The binder in this run, a nanobody, covered a patch made up of a helix, a loop and an adjoining strand on a Dabb family protein from Pseudonocardia sp. The patch mixed charged side chains with small hydrophobic ones. All structures and binding effects described here were computed, and none was measured.

Target sequence: MIQHMVMMKFAASADAAQRAECVRRMAALPEQIDFLKDYDVGVDELNIATSWDVGMLIRFESMEQLTEFRDHPAHRSAQQYSMPYIASMASVDFELASAPAH

Starting nanobody: QVQLVESGGGLVQAGDSLRLSCAASGRHFRNYEMGWFRQALGKEREFVAVILGVTGTTYYTDSVKGRFTISRDNAKNTVYLQMNSLKPEDTAVYYCARINAPSISELNRPENVAYWGQGTQVTVSS

Here is the predicted structure of the unmutated complex.
């Protein structure tokens, strides 16, 4: 089981409607990509100096499945839409040490 | 496959309040746009309100702004429509909807609804 974690900051030029559309498109991916089961997207609620704007937590059964997600047309389309509105992105991917839930 | 089940409709008098509920099935409820449409006798189905997944941003048709409030409870997979200061013009069948639109500006179009509920009648007498 692979944990995929992403954090994003919006560009200062992105207005509220643009930010909402970015998040909406990210949130819709499980309907378009059938293997997305453990898929969480959230907007920051703390709003302090160290806060980023959007977080994603996605679990994959394998690194192959993560690659399939990254290359999926639906993911690329959402990423292409969001690209002009994202100032920064960071990610980390690691294997979970515990047995996956049934 | 998503199922949407509305409840809470009824007959009330002008000025009264009603709360509609819609229980949704399926995974990732908190990610999806959920909305309410209505259809009065002899009219086309029209947009009432939508709540975005994740952000919880809400949009309303002009005639209900300030009177109706859409909300959601992601733990219960349920969306609500609180209808205050009801008017005879609000009389309609109210439909819960899960919307799959290409953009936010198209969330109000019935053609972009992926799943409809069965509808619940709201009748407001003067």
């Amino acid at each position: 089981m692979i944990q995929h974690m992403v954090m994003m900051k919006f560009a200062a030029s992105a207005d509220a409607a643009q930010r909402a559309e970015c998040v909406r498109r990210m949130a819709a991916l499980p309907e378009q990509i059938d293997f997305l089961k453990d898929y969480d997207v959230g907007v920051d609620e703390l709003n302090i100096a160290t806060s980023w704007d959007v977080g994603m937590l996605i679990r994959f059964e394998s690194m192959e499945q993560l690659t399939e997600f990254r290359d999926h047309p639906a993911h690329r389309s959402a990423q292409q839409y969001s690209m002009p509105y994202i100032a920064s992105m960071a990610s980390v991917d690691f294997e979970l040490a515990s047995a996956p839930a049934h | 496959q998503v199922q949407l089940v509305e409840s809470g409709g009824g007959l009330v008098q002008a000025g009264d309040s009603l709360r509609l509920s819609c229980a949704a099935s399926g995974r990732h409820f908190r990610n999806y746009e959920m909305g309410w449409f209505r259809q009065a006798l002899g009219k086309e189905r029209e947009f009432v309100a939508v709540i975005l997944g994740v952000t919880g941003t809400t949009y309303y048709t002009d005639s209900v702004k300030g009177r109706f409030t859409i909300s959601r409870d992601n733990a219960k997979n349920t969306v609500y429509l609180q209808m205050n200061s009801l008017k005879p013009e609000d009389t309609a069948v109210y439909y819960c909807a899960r919307i799959n639109a290409p953009s936010i500006s198209e969330l109000n179009r019935p053609e972009n609804v992926a799943y409809w509920g069965q509808g619940t009648q709201v009748t407001v007498s003067s």

Residues are numbered sequentially along each chain, without an antibody numbering scheme. Every mutation was made in the nanobody's binding loops (CDRs), on the best design so far, called the incumbent. The first incumbent was the starting design, which could not be placed confidently on the target.

## Variant 1: Ser105

S105E put a negative charge in CDR3, where Ser105 had no assignable contacts. The variant ranked lower than the start. Its placement was also uncertain, so no contact explained the drop.

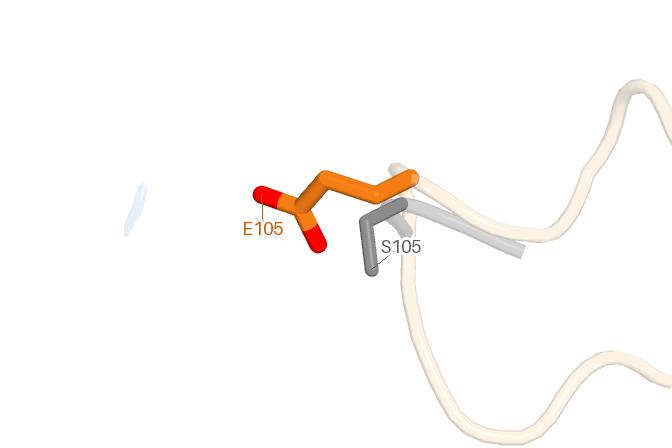
S105E, with no target residue near enough to draw; close-ups show old side chains in gray, new ones in orange and target residues in blue. In every panel, a dashed line is a polar contact in that particular model; the discussion ignores those that don't recur across predictions.

## Variant 2: Pro102

P102R replaced a rigid CDR3 proline, likewise without known partners, with a long cation. It scored below the start. The model still settled on no reliable pose, leaving the cause unclear.

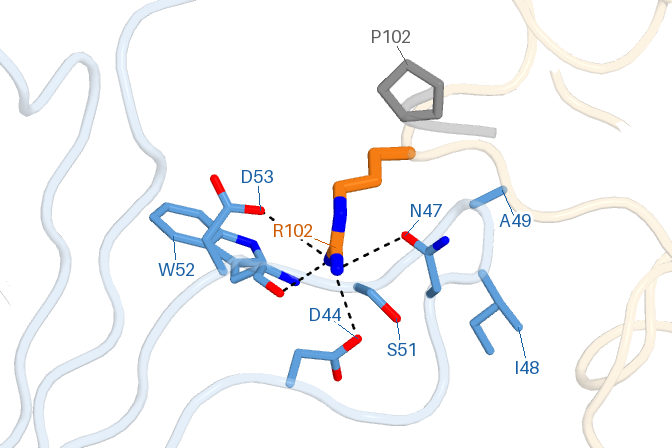
P102R near target Asp44, Trp52 and Asp53, with the old binder laid onto the new pose.

## Variant 3: Arg98

R98K kept the positive charge at the base of CDR3, where the arginine's contacts were undefined. The modelled interface improved greatly, and this variant became the incumbent. A confident pose emerged, with Lys98 forming a salt bridge to the target's Glu31. Since both residues are cations, lysine's smaller head group probably fitted better.

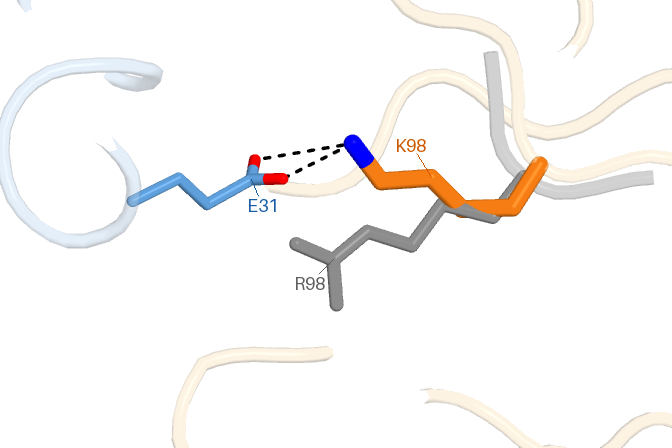
R98K beside target Glu31.

## Variant 4: Arg30

R30V removed a CDR1 arginine that hydrogen-bonded to the backbone of the target's Val41. The modelled interaction got weaker. Val30 made no lasting contact, as might be expected of a short side chain with no hydrogen-bond donor.

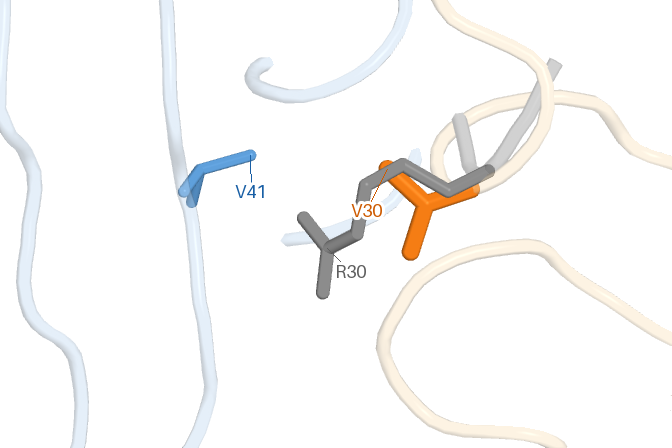
R30V beside target Val41.

## Variant 5: Pro102

P102M changed a proline whose backbone now hydrogen-bonded to the target's Arg24 and Arg25. The variant ranked far lower, and its pose became uncertain. Methionine has the same backbone carbonyl, so proline's ring may have been needed to hold that group in position.

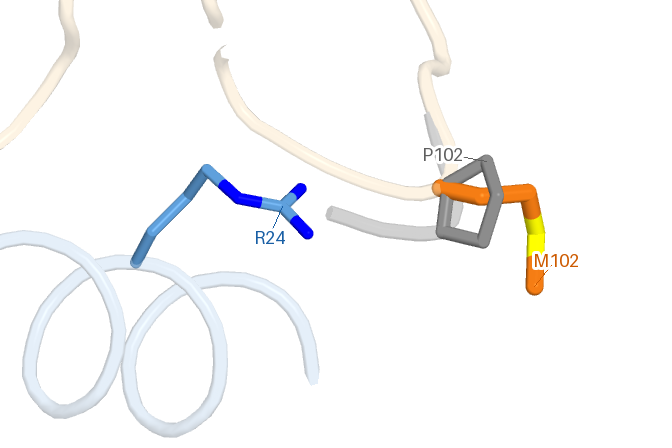
P102M beside target Arg24.

## Variant 6: Val54

V54E introduced an acid in CDR2, where valine rested against the target's Val23, Val41 and Gly42. By the score it was far inferior. No dependable placement remained, plausibly because this nonpolar patch could not compensate a carboxylate for the water it would lose.

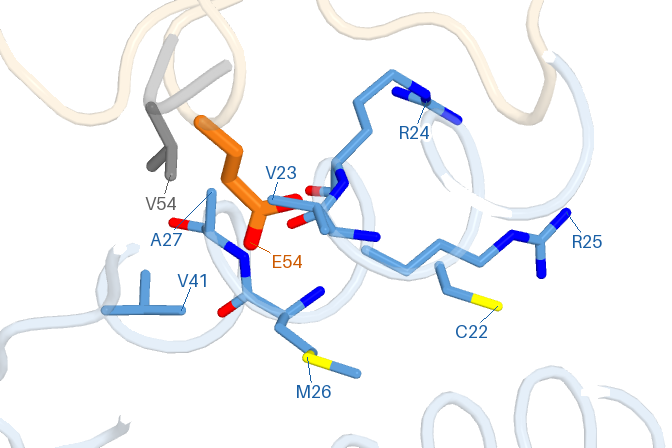
V54E laid onto the incumbent's pose, near target Val23, Ala27 and Val41.

## Variant 7: Arg30 and Ala101

R30Y/A101T altered the arginine bonded to the target's Val41 and a CDR3 alanine whose backbone bonded to the target's Arg24. The pair scored far below the incumbent and lacked a confident pose. Losing arginine's hydrogen bond or crowding the loop with a branched threonine could each have contributed.

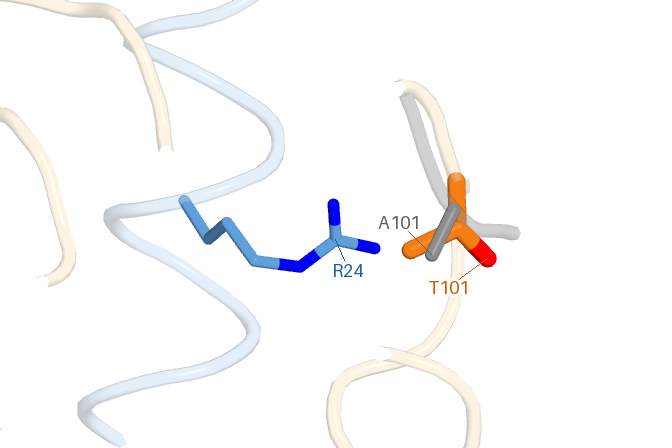
A101T laid onto the incumbent's pose, beside target Arg24.

## Variant 8: Lys98

K98T exchanged the lysine paired with the target's Glu31 for a short, neutral residue. The modelled interface deteriorated sharply, and the binder could no longer be placed reliably. Together with the earlier arginine result, this suggested that the site needed both a positive charge and lysine's particular shape.

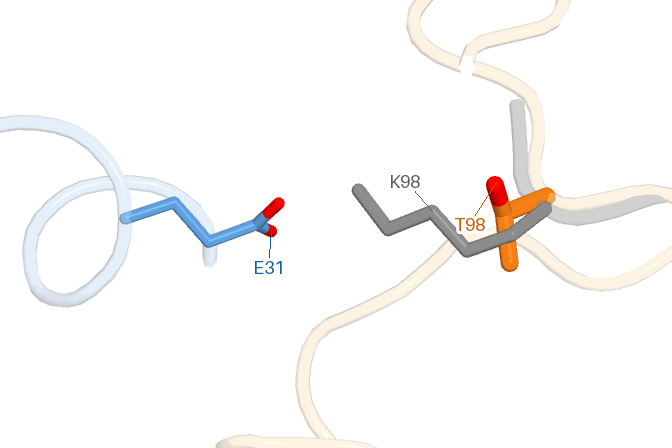
K98T laid onto the incumbent's pose, beside target Glu31.

## Variant 9: Leu52 and Tyr59

L52V/Y59F trimmed two CDR2 residues: Leu52 lay against the target's Arg24, while Tyr59 had no persistent contact. This variant ranked lower. Val52 still touched Arg24 and Phe59 stayed uninvolved, but the binder's Val54 lost contact with the target's Gly42. One or both mutations may have shifted the loop.

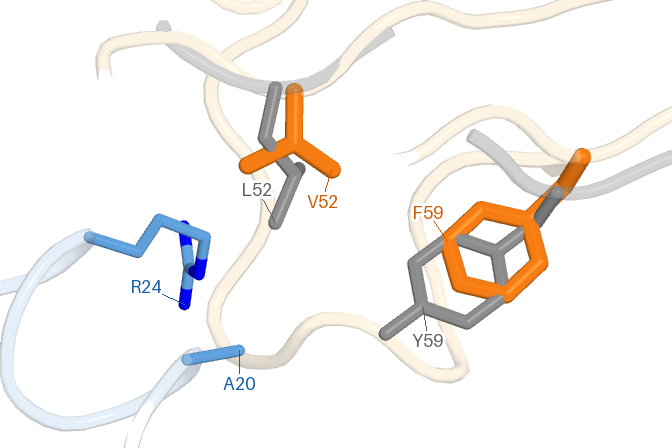
L52V/Y59F with target Ala20 and Arg24.

## Variant 10: Pro102

P102D offered an acid in place of the proline bonded to the target's Arg24 and Arg25. The modelled interaction became much weaker, and no convincing pose was found. As with methionine, losing the ring's constraint was a likely cause, and an opposite charge near the arginines did not make up for it.

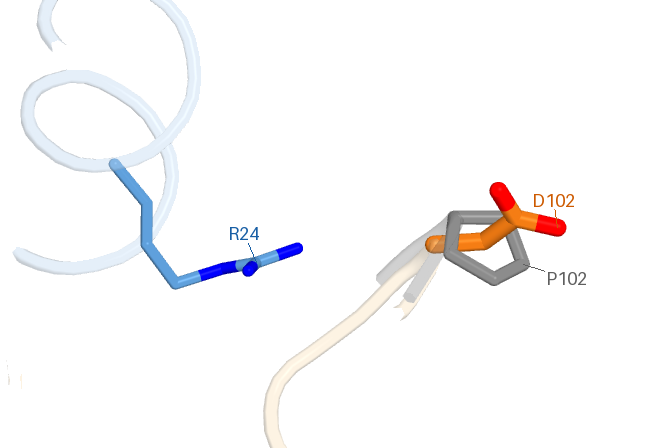
P102D beside target Arg24.

## Variant 11: His28 and Ile104

H28N/I104V shrank two residues. In CDR1, His28 touched the target's Pro30 and Lys37 and bonded to the Lys37 backbone; in CDR3, Ile104 covered the target's Ala20 and Glu21 and bonded to Glu21 through its own backbone. The result scored far lower, with no trustworthy pose. Reduced packing at either site might have been responsible.

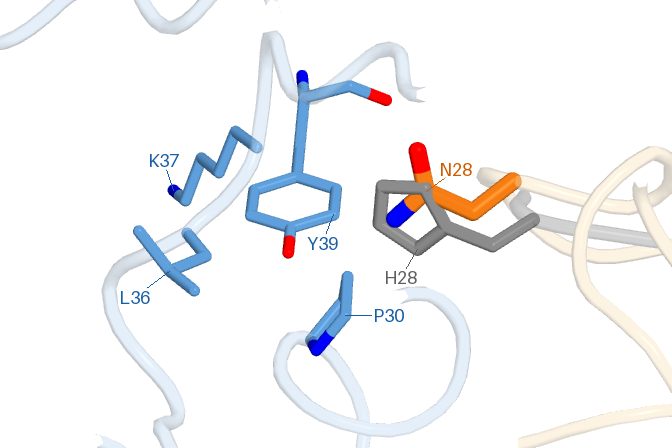
H28N near target Pro30, Leu36, Lys37 and Tyr39.

## Variant 12: Arg27 and Tyr32

R27S/Y32E changed two CDR1 residues. Arg27 formed a salt bridge with the target's Asp38, leaned on Lys37 and bonded to its backbone; Tyr32 lay against the target's Glu31. The modelled interface deteriorated severely, and the placement became doubtful. Serine could not replace the salt bridge, and the new glutamate may have repelled Glu31, but their effects were not separated.

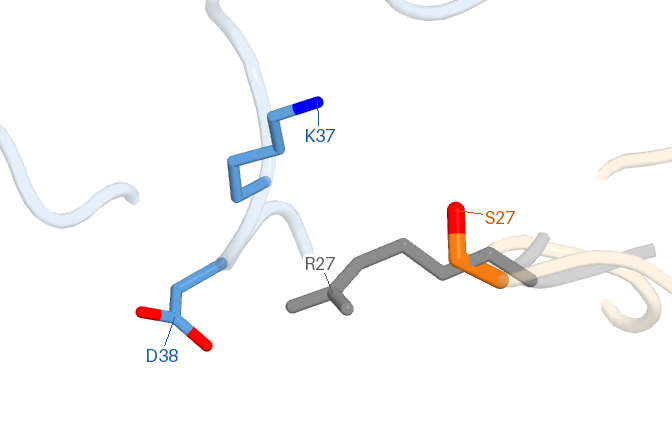
R27S near target Lys37 and Asp38.

## Variant 13: Val54

V54Q placed a neutral amide where valine met the target's Val23, Val41 and Gly42. It ranked far below the incumbent, without a settled pose. Because glutamine fared much like glutamate, length or polarity seemed a better explanation than charge alone.

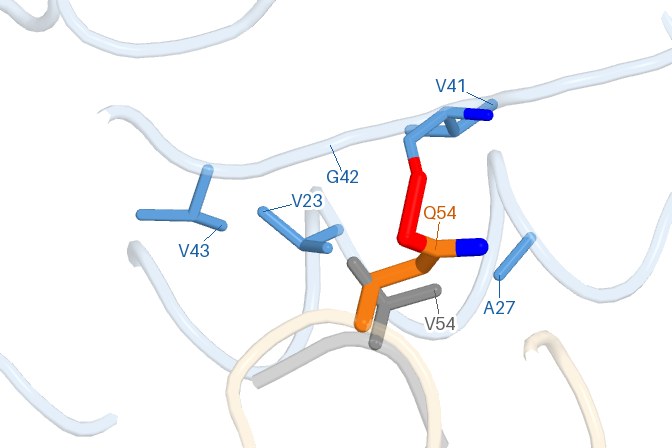
V54Q near target Val23, Val41 and Gly42.

## Variant 14: Ser103

S103L enlarged a CDR3 serine that only grazed the target's Glu21, Arg24 and Arg25. The variant was inferior by the score. Leu103 merely brushed the two arginines, while the binder lost backbone hydrogen bonds from Pro102 to Arg25 and from Ile104 to Glu21. The added bulk probably displaced these neighbours.

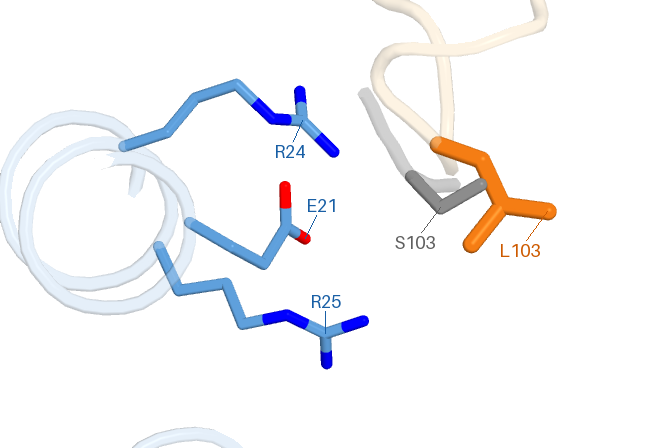
S103L near target Glu21, Arg24 and Arg25.

## Variant 15: Glu33

E33M removed the charge from a CDR1 glutamate that packed against the target's Arg24 and formed a salt bridge with it. The modelled interaction weakened greatly, and the pose was no longer clear. Methionine has similar length, so the missing charge was the likely problem.

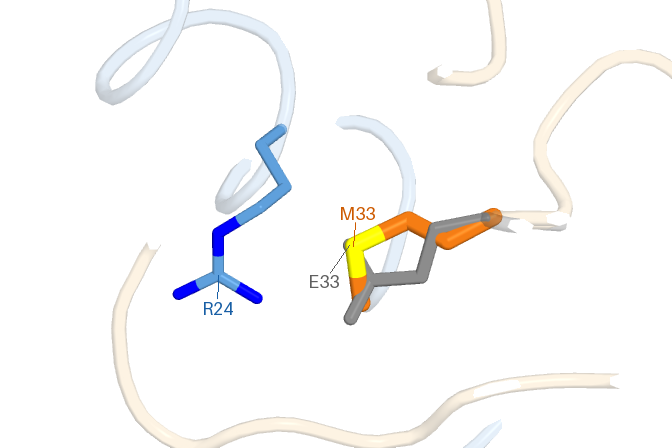
E33M beside target Arg24.

## Variant 16: His28 and Glu33

H28F/E33A replaced the histidine against the target's Pro30 and Lys37, along with the glutamate paired with the target's Arg24. The combination scored far below the incumbent and had no reliable pose. Losing the acid could have been enough, given E33M, so phenylalanine's own effect remained unknown.

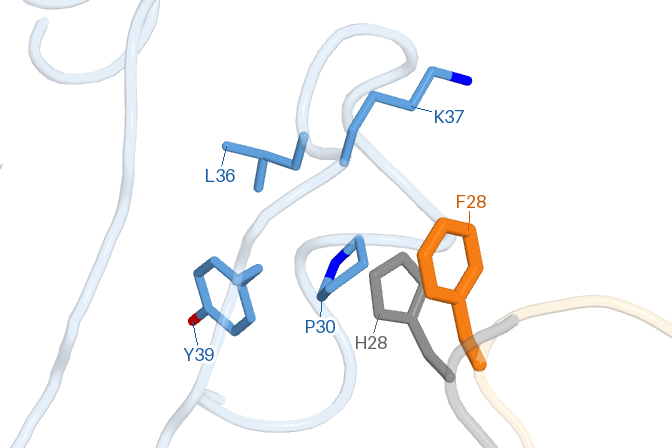
H28F laid onto the incumbent's pose, near target Pro30, Lys37 and Tyr39.

## Variant 17: Glu33 and Asn100

E33D/N100Q shortened the acid paired with the target's Arg24 and lengthened a CDR3 amide that had no regular partner. The variant ranked higher and became the incumbent, carrying both mutations forward with R98K. Asp33 preserved the packing and salt bridge, and Gln100 reached the target's Glu31. Either the shorter acid or the added contact could have helped.

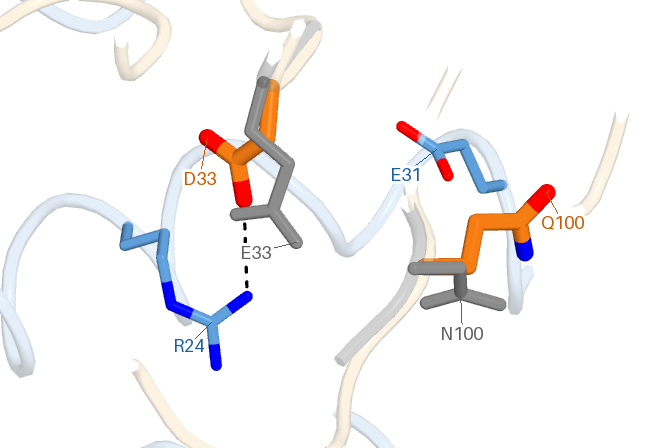
E33D/N100Q with target Arg24 and Glu31.

## Variant 18: His28 and Thr57

H28F/T57I made two positions more hydrophobic. His28 had packed against the target's Pro30 and Lys37 and bonded to the Lys37 backbone, while Thr57 in CDR2 only skimmed the target's Ala20. The modelled interface improved, and both mutations joined the incumbent.

Phe28 gave up the hydrogen bond but extended its packing to the target's Tyr39, whereas Ile57 remained peripheral. Elsewhere, the binder's Leu52 and Gln100 stopped packing against Arg24 and Glu31, respectively, although Gln100 hydrogen-bonded to Glu31. Broader aromatic contact was a plausible source of the gain, but neither mutation was tested alone.

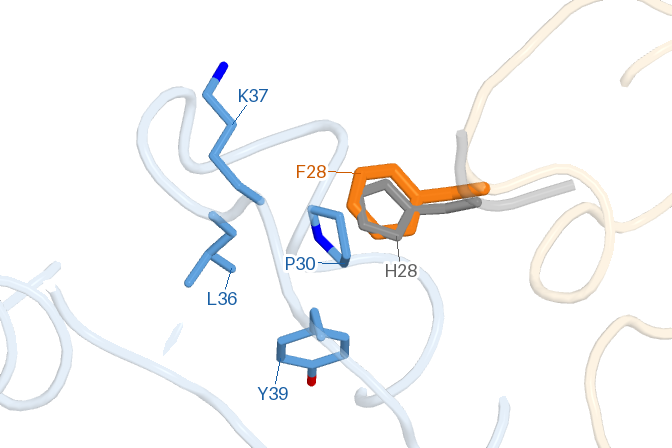
H28F near target Pro30, Leu36, Lys37 and Tyr39.

## Variant 19: Arg30 and Asn31

R30L/N31Y replaced the arginine bonded to the target's Val41 and a CDR1 asparagine that touched the target's Ala27 and bonded to its backbone. By the score the variant was far inferior, and its position was unresolved. Losing either hydrogen bond, or forcing in a bulky tyrosine, may have disrupted the fit.

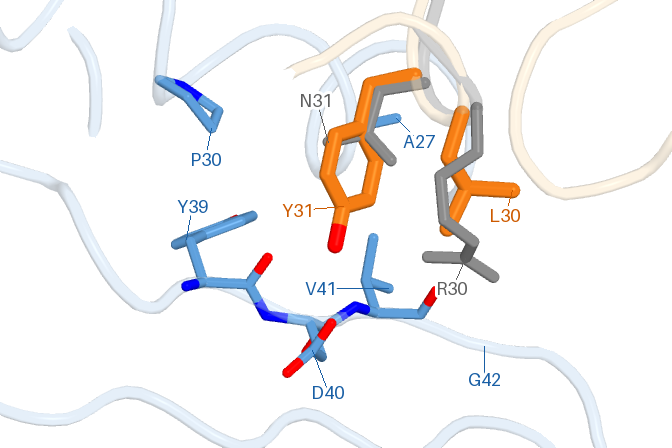
R30L/N31Y laid onto the incumbent's pose, near target Ala27, Pro30 and Val41.

## The design and its target

The overall best was variant 18, carrying H28F/E33D/T57I/R98K/N100Q. It ranked far higher than the start and had a confidently predicted interface.

Final nanobody: QVQLVESGGGLVQAGDSLRLSCAASGRFFRNYDMGWFRQALGKEREFVAVILGVTGITYYTDSVKGRFTISRDNAKNTVYLQMNSLKPEDTAVYYCAKIQAPSISELNRPENVAYWGQGTQVTVSS

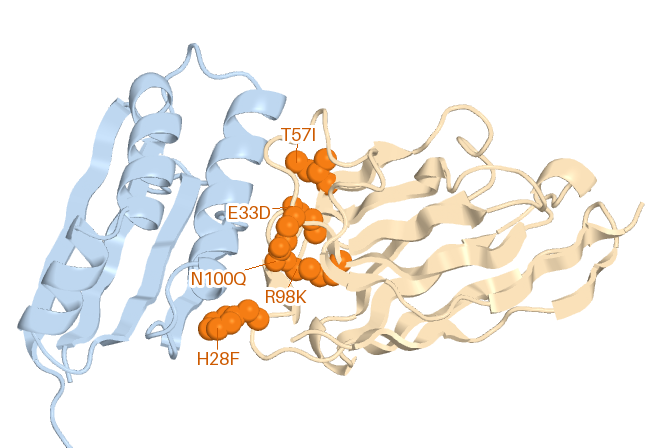
The final complex, with the target pale blue, the binder pale orange and side chains differing from the start as orange spheres.

The predictions favored two charge pairs most clearly: binder Lys98 with target Glu31, and an acid at binder position 33 with target Arg24. They also favored compact, nonpolar Val54 against the target's Val23, Val41 and Gly42. In CDR3, Pro102 and a small Ser103 suited the backbone hydrogen bonds to the target's helix, and Arg30 in CDR1 supplied a bond to the target's Val41 backbone.

Support for other binder positions came only from paired mutations. It pointed to Arg27 facing target Asp38, Phe28 against Pro30, Lys37 and Tyr39, Asn31 bonding to Ala27, Tyr32 and Gln100 around Glu31, and Ile104 over Ala20 and Glu21.

The changes to avoid, according to the predictions, were neutralizing position 33 or 98, using arginine at 98, putting a long polar residue at 54, replacing Pro102, enlarging Ser103 and removing the hydrogen-bonding side chain at 30.